Side-chain replacements in a minibinder against probable cyclic pyranopterin monophosphate synthase

The target is probable cyclic pyranopterin monophosphate synthase.

Target sequence: MTDGEKDTAHHAADAAATEDLTHTTGEGEVQMVDVGGKPDSKRRAVATGRIRLRPSTVEAIRADDVDKGDVLATARIGAVQAVKHTWETIPMCHQIPITNVETDIDLADDTATLTVAVETTGTTGCEMEALQGVTTGLTVVWDMVKAAEKDEDGQYPEARIEDVRVVEKQKVRVDRD

Starting binder sequence: MSKQYNELVKAYDKQYLSLQKRYERKKEEGDYEGAEEIYEQMDYLIPEAYEDLRWLKEQEKNQ

A model of the two together, with the target as the first chain:
Amino acid sequence: MTDGEKDTAHHAADAAATEDLTHTTGEGEVQMVDVGGKPDSKRRAVATGRIRLRPSTVEAIRADDVDKGDVLATARIGAVQAVKHTWETIPMCHQIPITNVETDIDLADDTATLTVAVETTGTTGCEMEALQGVTTGLTVVWDMVKAAEKDEDGQYPEARIEDVRVVEKQKVRVDRD
Amino acid sequence: MSKQYNELVKAYDKQYLSLQKRYERKKEEGDYEGAEEIYEQMDYLIPEAYEDLRWLKEQEKNQ
């Protein structure tokens, strides 16, 4: 019953540099570690989600006219932080070596869509990290614009985070067998 | 708060994106040791941003 839900996209073989890295230093330093760029496997995951807001709020974001500050830059900072700290918030997630985080925020009339791509090396996927980046980044957007989204009772009648999902998983094995 | 905050956040964002581009270039060149050094800078940049933002908020409350 083993199913390859661990996405074996293709042999992009970015690790085509399959050179043998066998050195250990007598100095107690694993030098060089994998200088050939030969990780056990490379993994990439992409997640997306969006926050629905009043059109006037989205226009303020686009114009960089939100009183609290730069919404998009702040959301990127928060998203990257959340990716790196996912192991501290999702109890069954292990700490993994994050090797890249990419973010993209697209503004429409009444939404901001955040896409987070995460890369790692090792034996575990990183889609939870990508999801954490999306949810936290969108929460940062919400926090930055909350004054514009509250009604007179302090409620949020229109704001909602929606459509949070994993849209891509890739695994490239570097395997001599 | 908003102007100083904006300048600080934009500076950190620009620096992060610039480092990320350099990181990718080092990897394409096969300079993995150099890429690792750049990633270490990226890895510390966000905690530094949080410290500076906290300090800025405290200064604005005291004005």
């Amino acid at each position: 019953m083993t199913d390859g839900e661990k996405d074996t996209a293709h042999h992009a073989a970015d690790a085509a540099a399959t050179e043998d890295l066998t050195h250990t230093t007598g100095e107690g330093e694993v030098q060089m570690v994998d200088v050939g760029g030969k990780p056990d496997s490379k993994r990439r995951a992409v997640a997306t989600g969006r926050i629905r807001l009043r059109p006037s709020t989205v226009e303020a974001i686009r114009a960089d006219d939100v009183d609290k500050g730069d919404v998009l830059a702040t959301a990127r900072i928060g998203a990257v932080q959340a990716v790196k700290h996912t192991w501290e918030t999702i109890p069954m997630c292990h700490q993994i070596p994050i090797t890249n985080v990419e973010t993209d925020i697209d503004l429409a009339d009444d939404t901001a869509t955040l896409t987070v791509a995460v890369e790692t090396t090792g034996t575990t996927g990183c889609e939870m990290e990508a999801l954490q980046g999306v949810t936290t980044g969108l929460t940062v957007v919400w926090d930055m614009v909350k004054a514009a989204e509250k009604d007179e009772d302090g409620q949020y009648p229109e704001a909602r985070i929606e459509d949070v999902r994993v849209v891509e998983k890739q695994k490239v094995r570097v395997d001599r067998d | 708060m908003s102007k100083q905050y904006n300048e600080l956040v934009k500076a950190y964002d620009k620096q992060y994106l610039s480092l990320q581009k350099r990181y990718e270039r080092k990897k394409e060149e096969g300079d993995y040791e150099g890429a690792e050094e750049i990633y270490e800078q990226m890895d510390y940049l966000i905690p530094e941003a949080y410290e500076d933002l906290r300090w800025l908020k405290e200064q604005e409350k005291n004005q």

All structures and binding effects described here are computed predictions, and none has been measured.

1. Y50K replaces a tyrosine in the binder's second helix that rests against target I77 and Q81. Predicted affinity decreases relative to the parent, meaning the best design so far, here the starting sequence. The variant has no reliable modelled placement on the target. A flexible, charged lysine is probably a poor substitute for a broad ring covering the hydrophobic target I77.

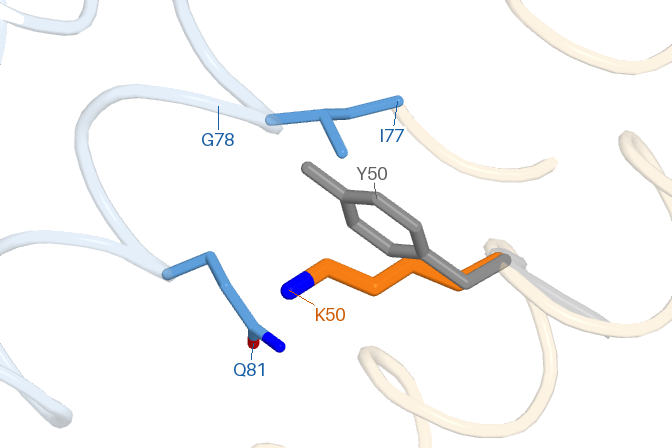
Y50K overlaid on the parent's pose near target I77, G78 and Q81, with the old side chain in gray, the new one in orange and target residues in blue. Only one of the repeated predictions is pictured each time, with dashes for its possible hydrogen bonds; the text counts only contacts that most of the models share.

2. L17N+Y39E alters both binder helices. In the first, L17 lies against target R76; in the second, Y39 contacts target I98 and T99 and hydrogen-bonds to the backbone of I98. The predicted loss is large, and the pair is discarded. How this variant would dock is uncertain. Both replacements trade nonpolar surface for smaller polar groups, which may weaken packing, but their effects cannot be separated.

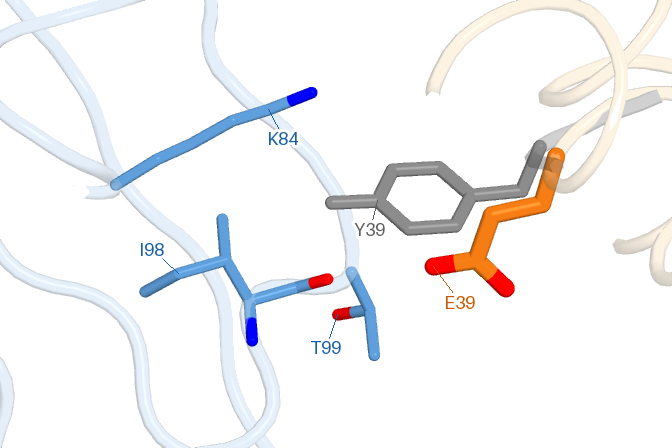
Y39E overlaid on the parent's pose, with target K84, I98 and T99.

3. K10N+Y23L replaces a lysine that forms salt bridges with target D64 and D70, and a tyrosine that hydrogen-bonds to the backbone of target T99. Predicted affinity is about the same, so the parent stays. Binder N10 still touches target D70, and binder L23 meets target N100. Elsewhere, binder Q20 gains contact with target E102, binder Y39 loses its hydrogen bond to target I98, and binder K27 approaches the like-charged target R44. The lost polar bonds may be worth little, or the new packing may offset them.

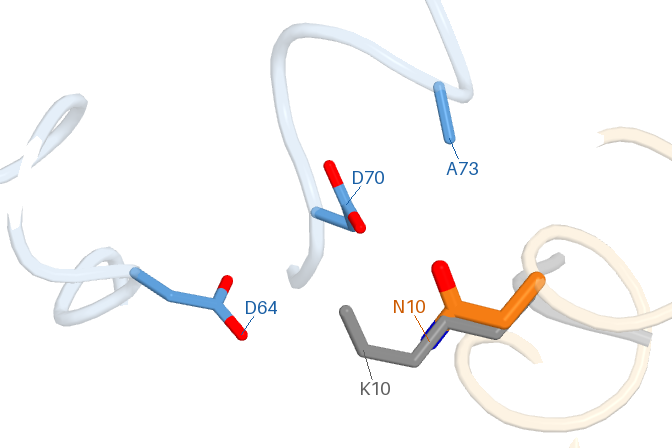
K10N beside target D64, D70 and A73.

4. I46V shortens a second-helix side chain that sits against target I77 and Q81. There is essentially no change in predicted affinity, and the replacement is not kept. The valine contacts target V80 and Q81 on the same helix. Since it too is branched and hydrophobic, it plausibly does much the same job as isoleucine.

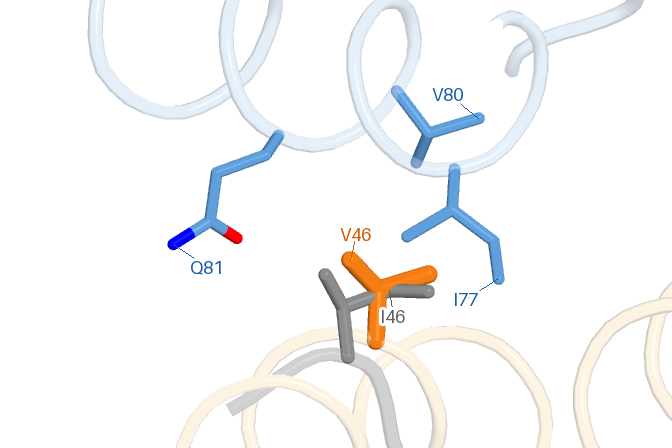
I46V with target I77, V80 and Q81.

5. V9A trims a first-helix residue in contact with target A73 and T74. The result is a predicted loss, so valine stays. No dependable binding arrangement emerges for the variant. Alanine favors helices, but its lone methyl group probably cannot fill the space against these small target side chains.

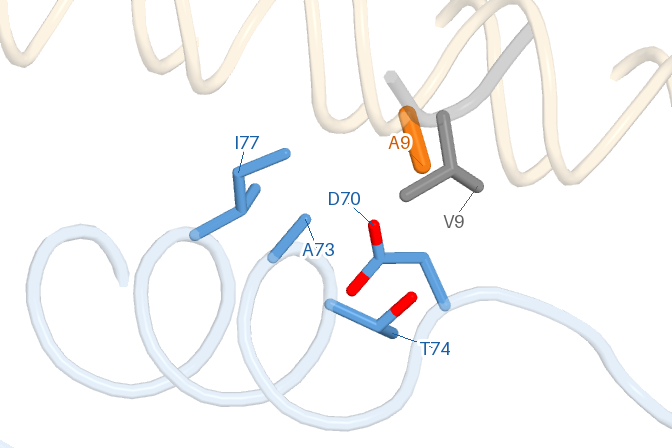
V9A with target D70, A73, T74 and I77.

6. Y39R changes only the binder tyrosine that lies across target I98 and T99. Predicted affinity decreases, and the parent is retained. The modelled complex is too uncertain to assign new contacts. Arginine is long and can donate hydrogen bonds, yet it may pack less well here than an aromatic ring, and its charge may be unwelcome near target K84.

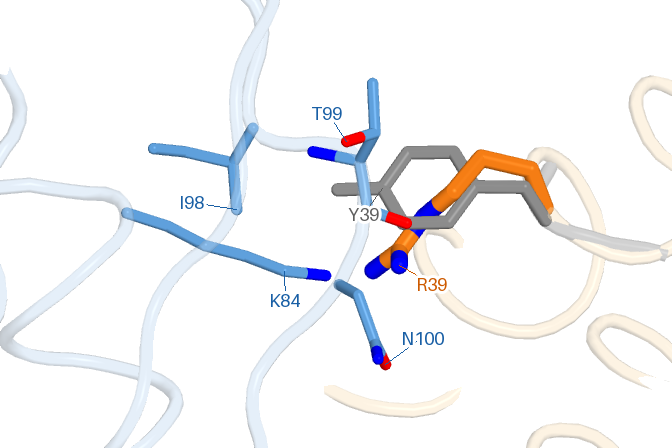
Y39R superimposed on the parent's pose, with target K84, I98, T99 and N100.

7. Y50G removes the side chain that covers target I77 and Q81. This brings a predicted loss, and the variant is set aside. Its position on the target is unresolved. Glycine offers almost no packing surface and can also loosen a helix. Together with Y50K, the result suggests that the tyrosine ring itself is useful here.

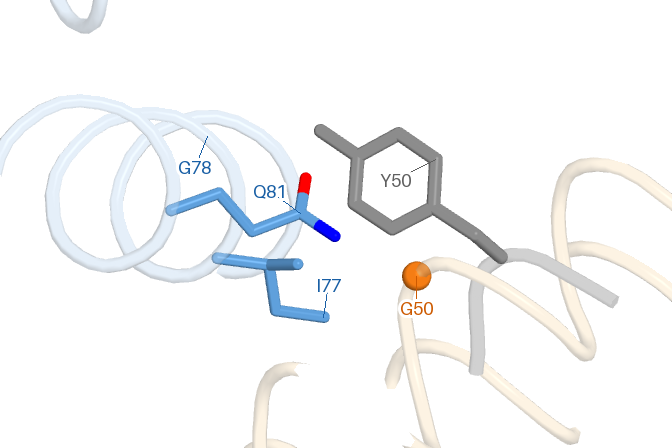
Y50G beside target I77, G78 and Q81.

8. Y16L+L17E replaces neighbors in the first helix, which touch target V80 and R76 respectively. Predicted affinity decreases, so neither is carried forward. A glutamate might be expected to pair with target R76, but there is no trustworthy pose to support that idea. Both variants that make binder position 17 polar fare worse, although each includes another replacement that could be responsible.

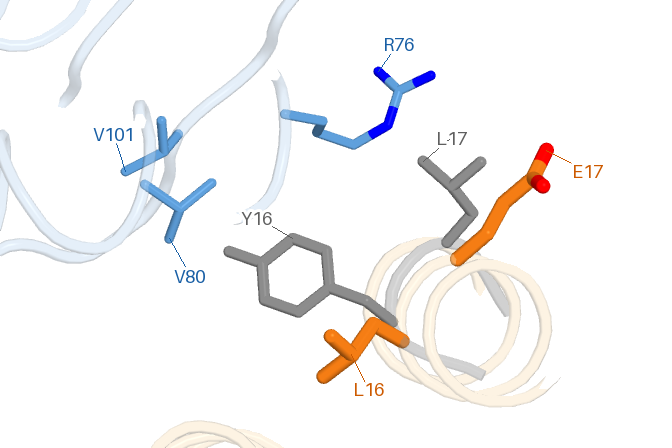
Y16L+L17E overlaid on the parent's pose, with target R76, V80 and V101.

9. D43Y puts an aromatic ring in place of the second-helix aspartate that forms a salt bridge with target K84. A predicted loss follows, and aspartate remains. The variant cannot be placed with confidence. Removal of the charge pair is a likely cause, and the bulk of tyrosine may add to the cost.

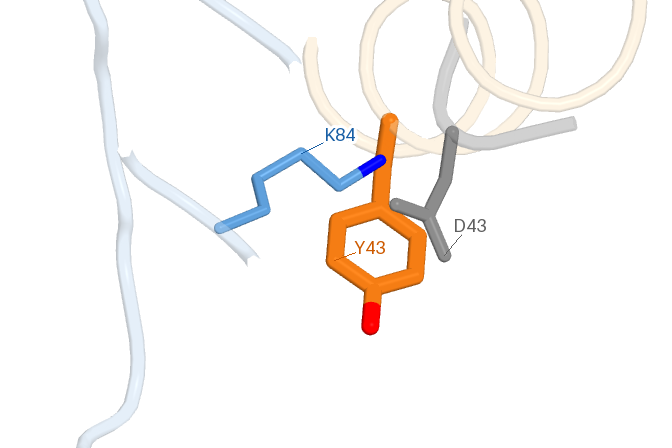
D43Y next to target K84.

10. D13Q replaces a first-helix aspartate that nestles against target A73 and R76 and forms a salt bridge with the arginine. Predicted affinity decreases, leaving the parent unchanged. No well-defined complex is obtained. Glutamine can still make hydrogen bonds, but it is longer and neutral, which suggests that this site prefers a compact negative group.

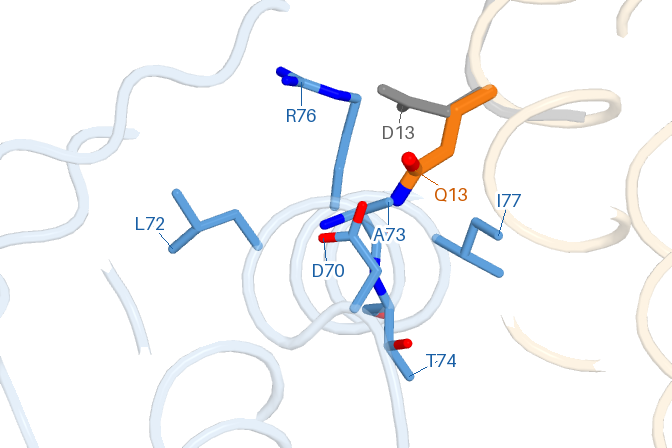
D13Q superimposed on the parent's pose, with target residues including A73, R76 and I77.

11. L17F enlarges the binder leucine that leans on target R76. Predicted affinity holds roughly level, and leucine is retained. The phenylalanine makes no persistent contact with the target, the binder shifts, and its Q20 comes against target E102. The original contact therefore seems dispensable, or at least easily compensated.

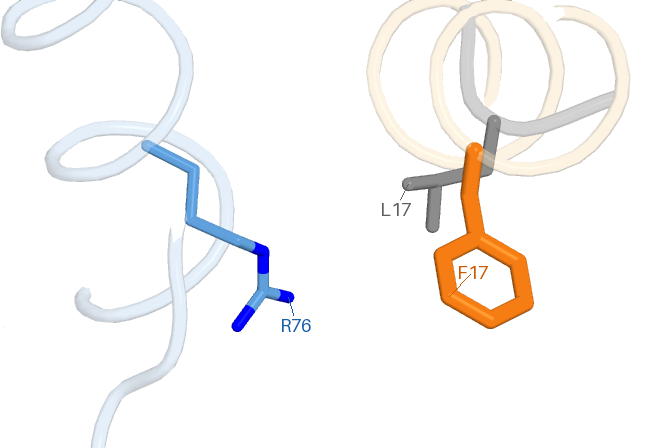
L17F near target R76.

12. S2Y+Y5D changes two residues near the binder's amino terminus, neither of which consistently touches the target. There is no clear predicted gain or loss, and the pair is not adopted. The new side chains also lack lasting contacts, which may explain the neutral result. The binder nevertheless takes a different modelled pose, so similar predicted affinity need not mean similar geometry.

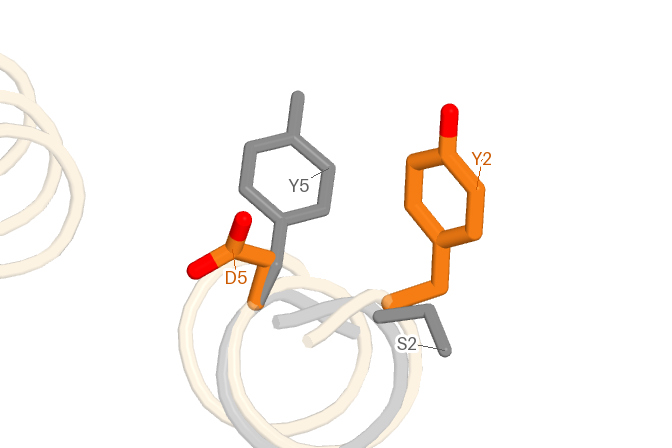
S2Y+Y5D with the parent overlaid on the variant's pose and no target residue near enough to draw.

13. K10R+P47D replaces the lysine paired with target D64 and D70, along with a second-helix proline that has no regular target contact. Predicted affinity increases, and this variant becomes the parent. Binder R10 preserves the salt bridges, while binder D47 forms a new one with target K84. Binder Q20 and A49 gain contacts with target E102 and I77 respectively, and binder Y39 loses its backbone hydrogen bond to target I98. The added charge pair and the removal of a helix-disrupting proline are plausible reasons, but neither replacement is tested alone.

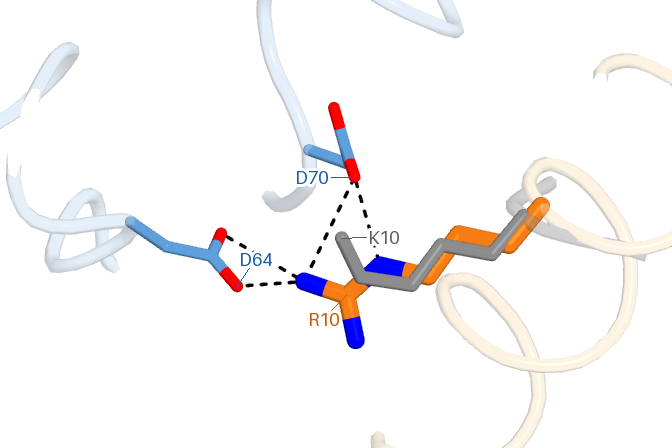
K10R with target D64 and D70.

14. Y16E replaces a tyrosine that, in the new parent, touches target V80 and hydrogen-bonds to the backbone of target V101. The variant shows a predicted gain, so Y16E joins K10R+P47D in the parent. The glutamate only grazes target V101, while binder Y12 and I46 gain packing against target I77. Binder L17, Q20 and E24 lose their respective interactions with target R76, E102 and N100. The glutamate's own contact does not explain the gain; perhaps removing the ring lets other residues settle around target I77.

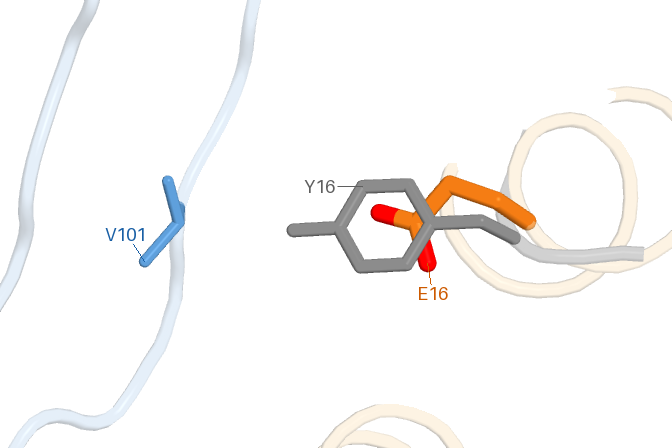
Y16E near target V101, with the parent overlaid on the variant's pose.

15. Y5F removes the hydroxyl from a binder tyrosine that now contacts target G69 and T74 and hydrogen-bonds to the threonine. Predicted affinity increases, and the replacement is carried forward. The phenylalanine has no stable target contact, and the pose shifts. Binder V9 moves from target I77 to T74, binder I46 gains target Q81, and binder L53 leaves target I77. Binder E24 also draws away from the like-charged target E119. The benefit probably comes from this repositioning, which may include some relief of charge repulsion.

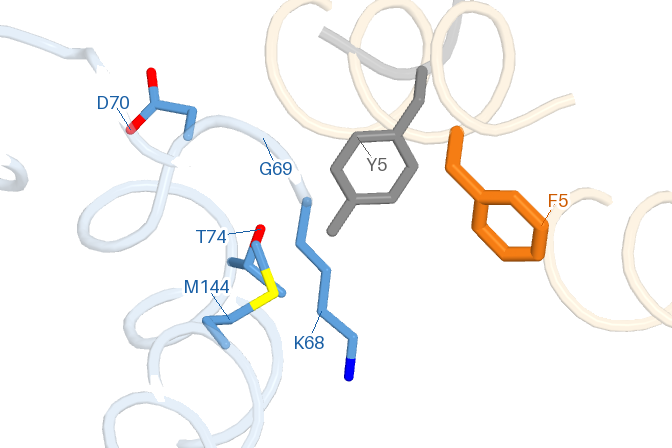
Y5F with target K68, G69, D70, T74 and M144.

16. D43S replaces the aspartate that engages target K84 through both a salt bridge and a backbone hydrogen bond. Predicted affinity decreases sharply, and the parent stands. Serine keeps the backbone bond and adds a side-chain hydrogen bond to target K84, but the salt bridge is gone. As with D43Y, the missing negative charge is the likely cause, even with binder D47 nearby.

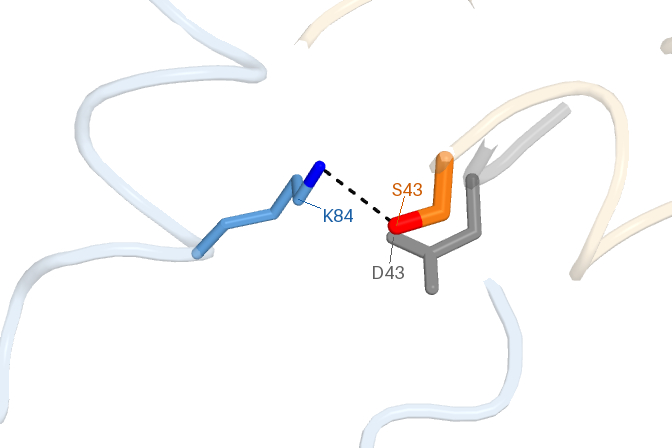
D43S beside target K84.

The best design overall is variant 15, which carries Y5F+K10R+Y16E+P47D. It shows a large predicted gain over the start and has a confidently modelled interface.

Final binder sequence: MSKQFNELVRAYDKQELSLQKRYERKKEEGDYEGAEEIYEQMDYLIDEAYEDLRWLKEQEKNQ

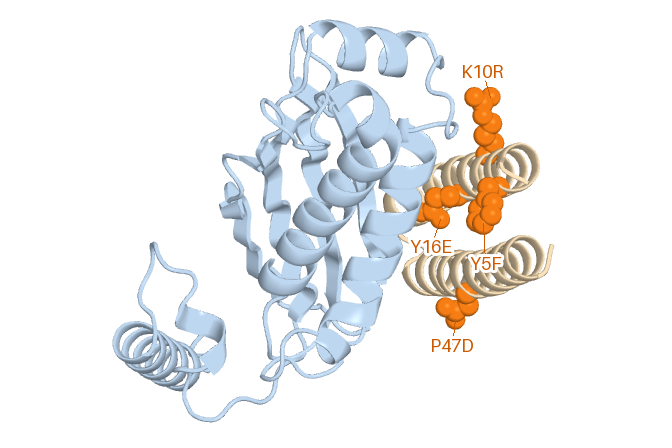
The whole final complex, with the target in pale blue, the binder in pale orange and side chains that differ from the start as orange spheres.

The predictions favor a binder that covers the target helix from A73 to K84 with nonpolar side chains and meets its positive charges with acids. The packing comes from binder V9 against target A73 and T74, and from binder Y12, I46 and Y50 around target I77. Binder position 9 does better with valine than alanine, position 46 accepts isoleucine or valine, and position 50 prefers its aromatic ring to lysine or glycine. The key acids are binder D13, facing target R76, and binder D43, facing target K84 alongside binder D47.

At the edges, the predictions favor keeping binder Y39 against target I98 to N100. Binder R10 complements target D64 and D70, though a variant lacking that positive charge is tolerated. Phenylalanine at binder position 5 and glutamate at 16 appear to help indirectly, through how the helices sit. The changes to avoid are neutralizing binder positions 13 or 43, stripping side-chain bulk from 9 or 50, and putting a charge in place of the rings at 39 or 50. Polar residues at binder position 17 are also suspect, on weaker evidence.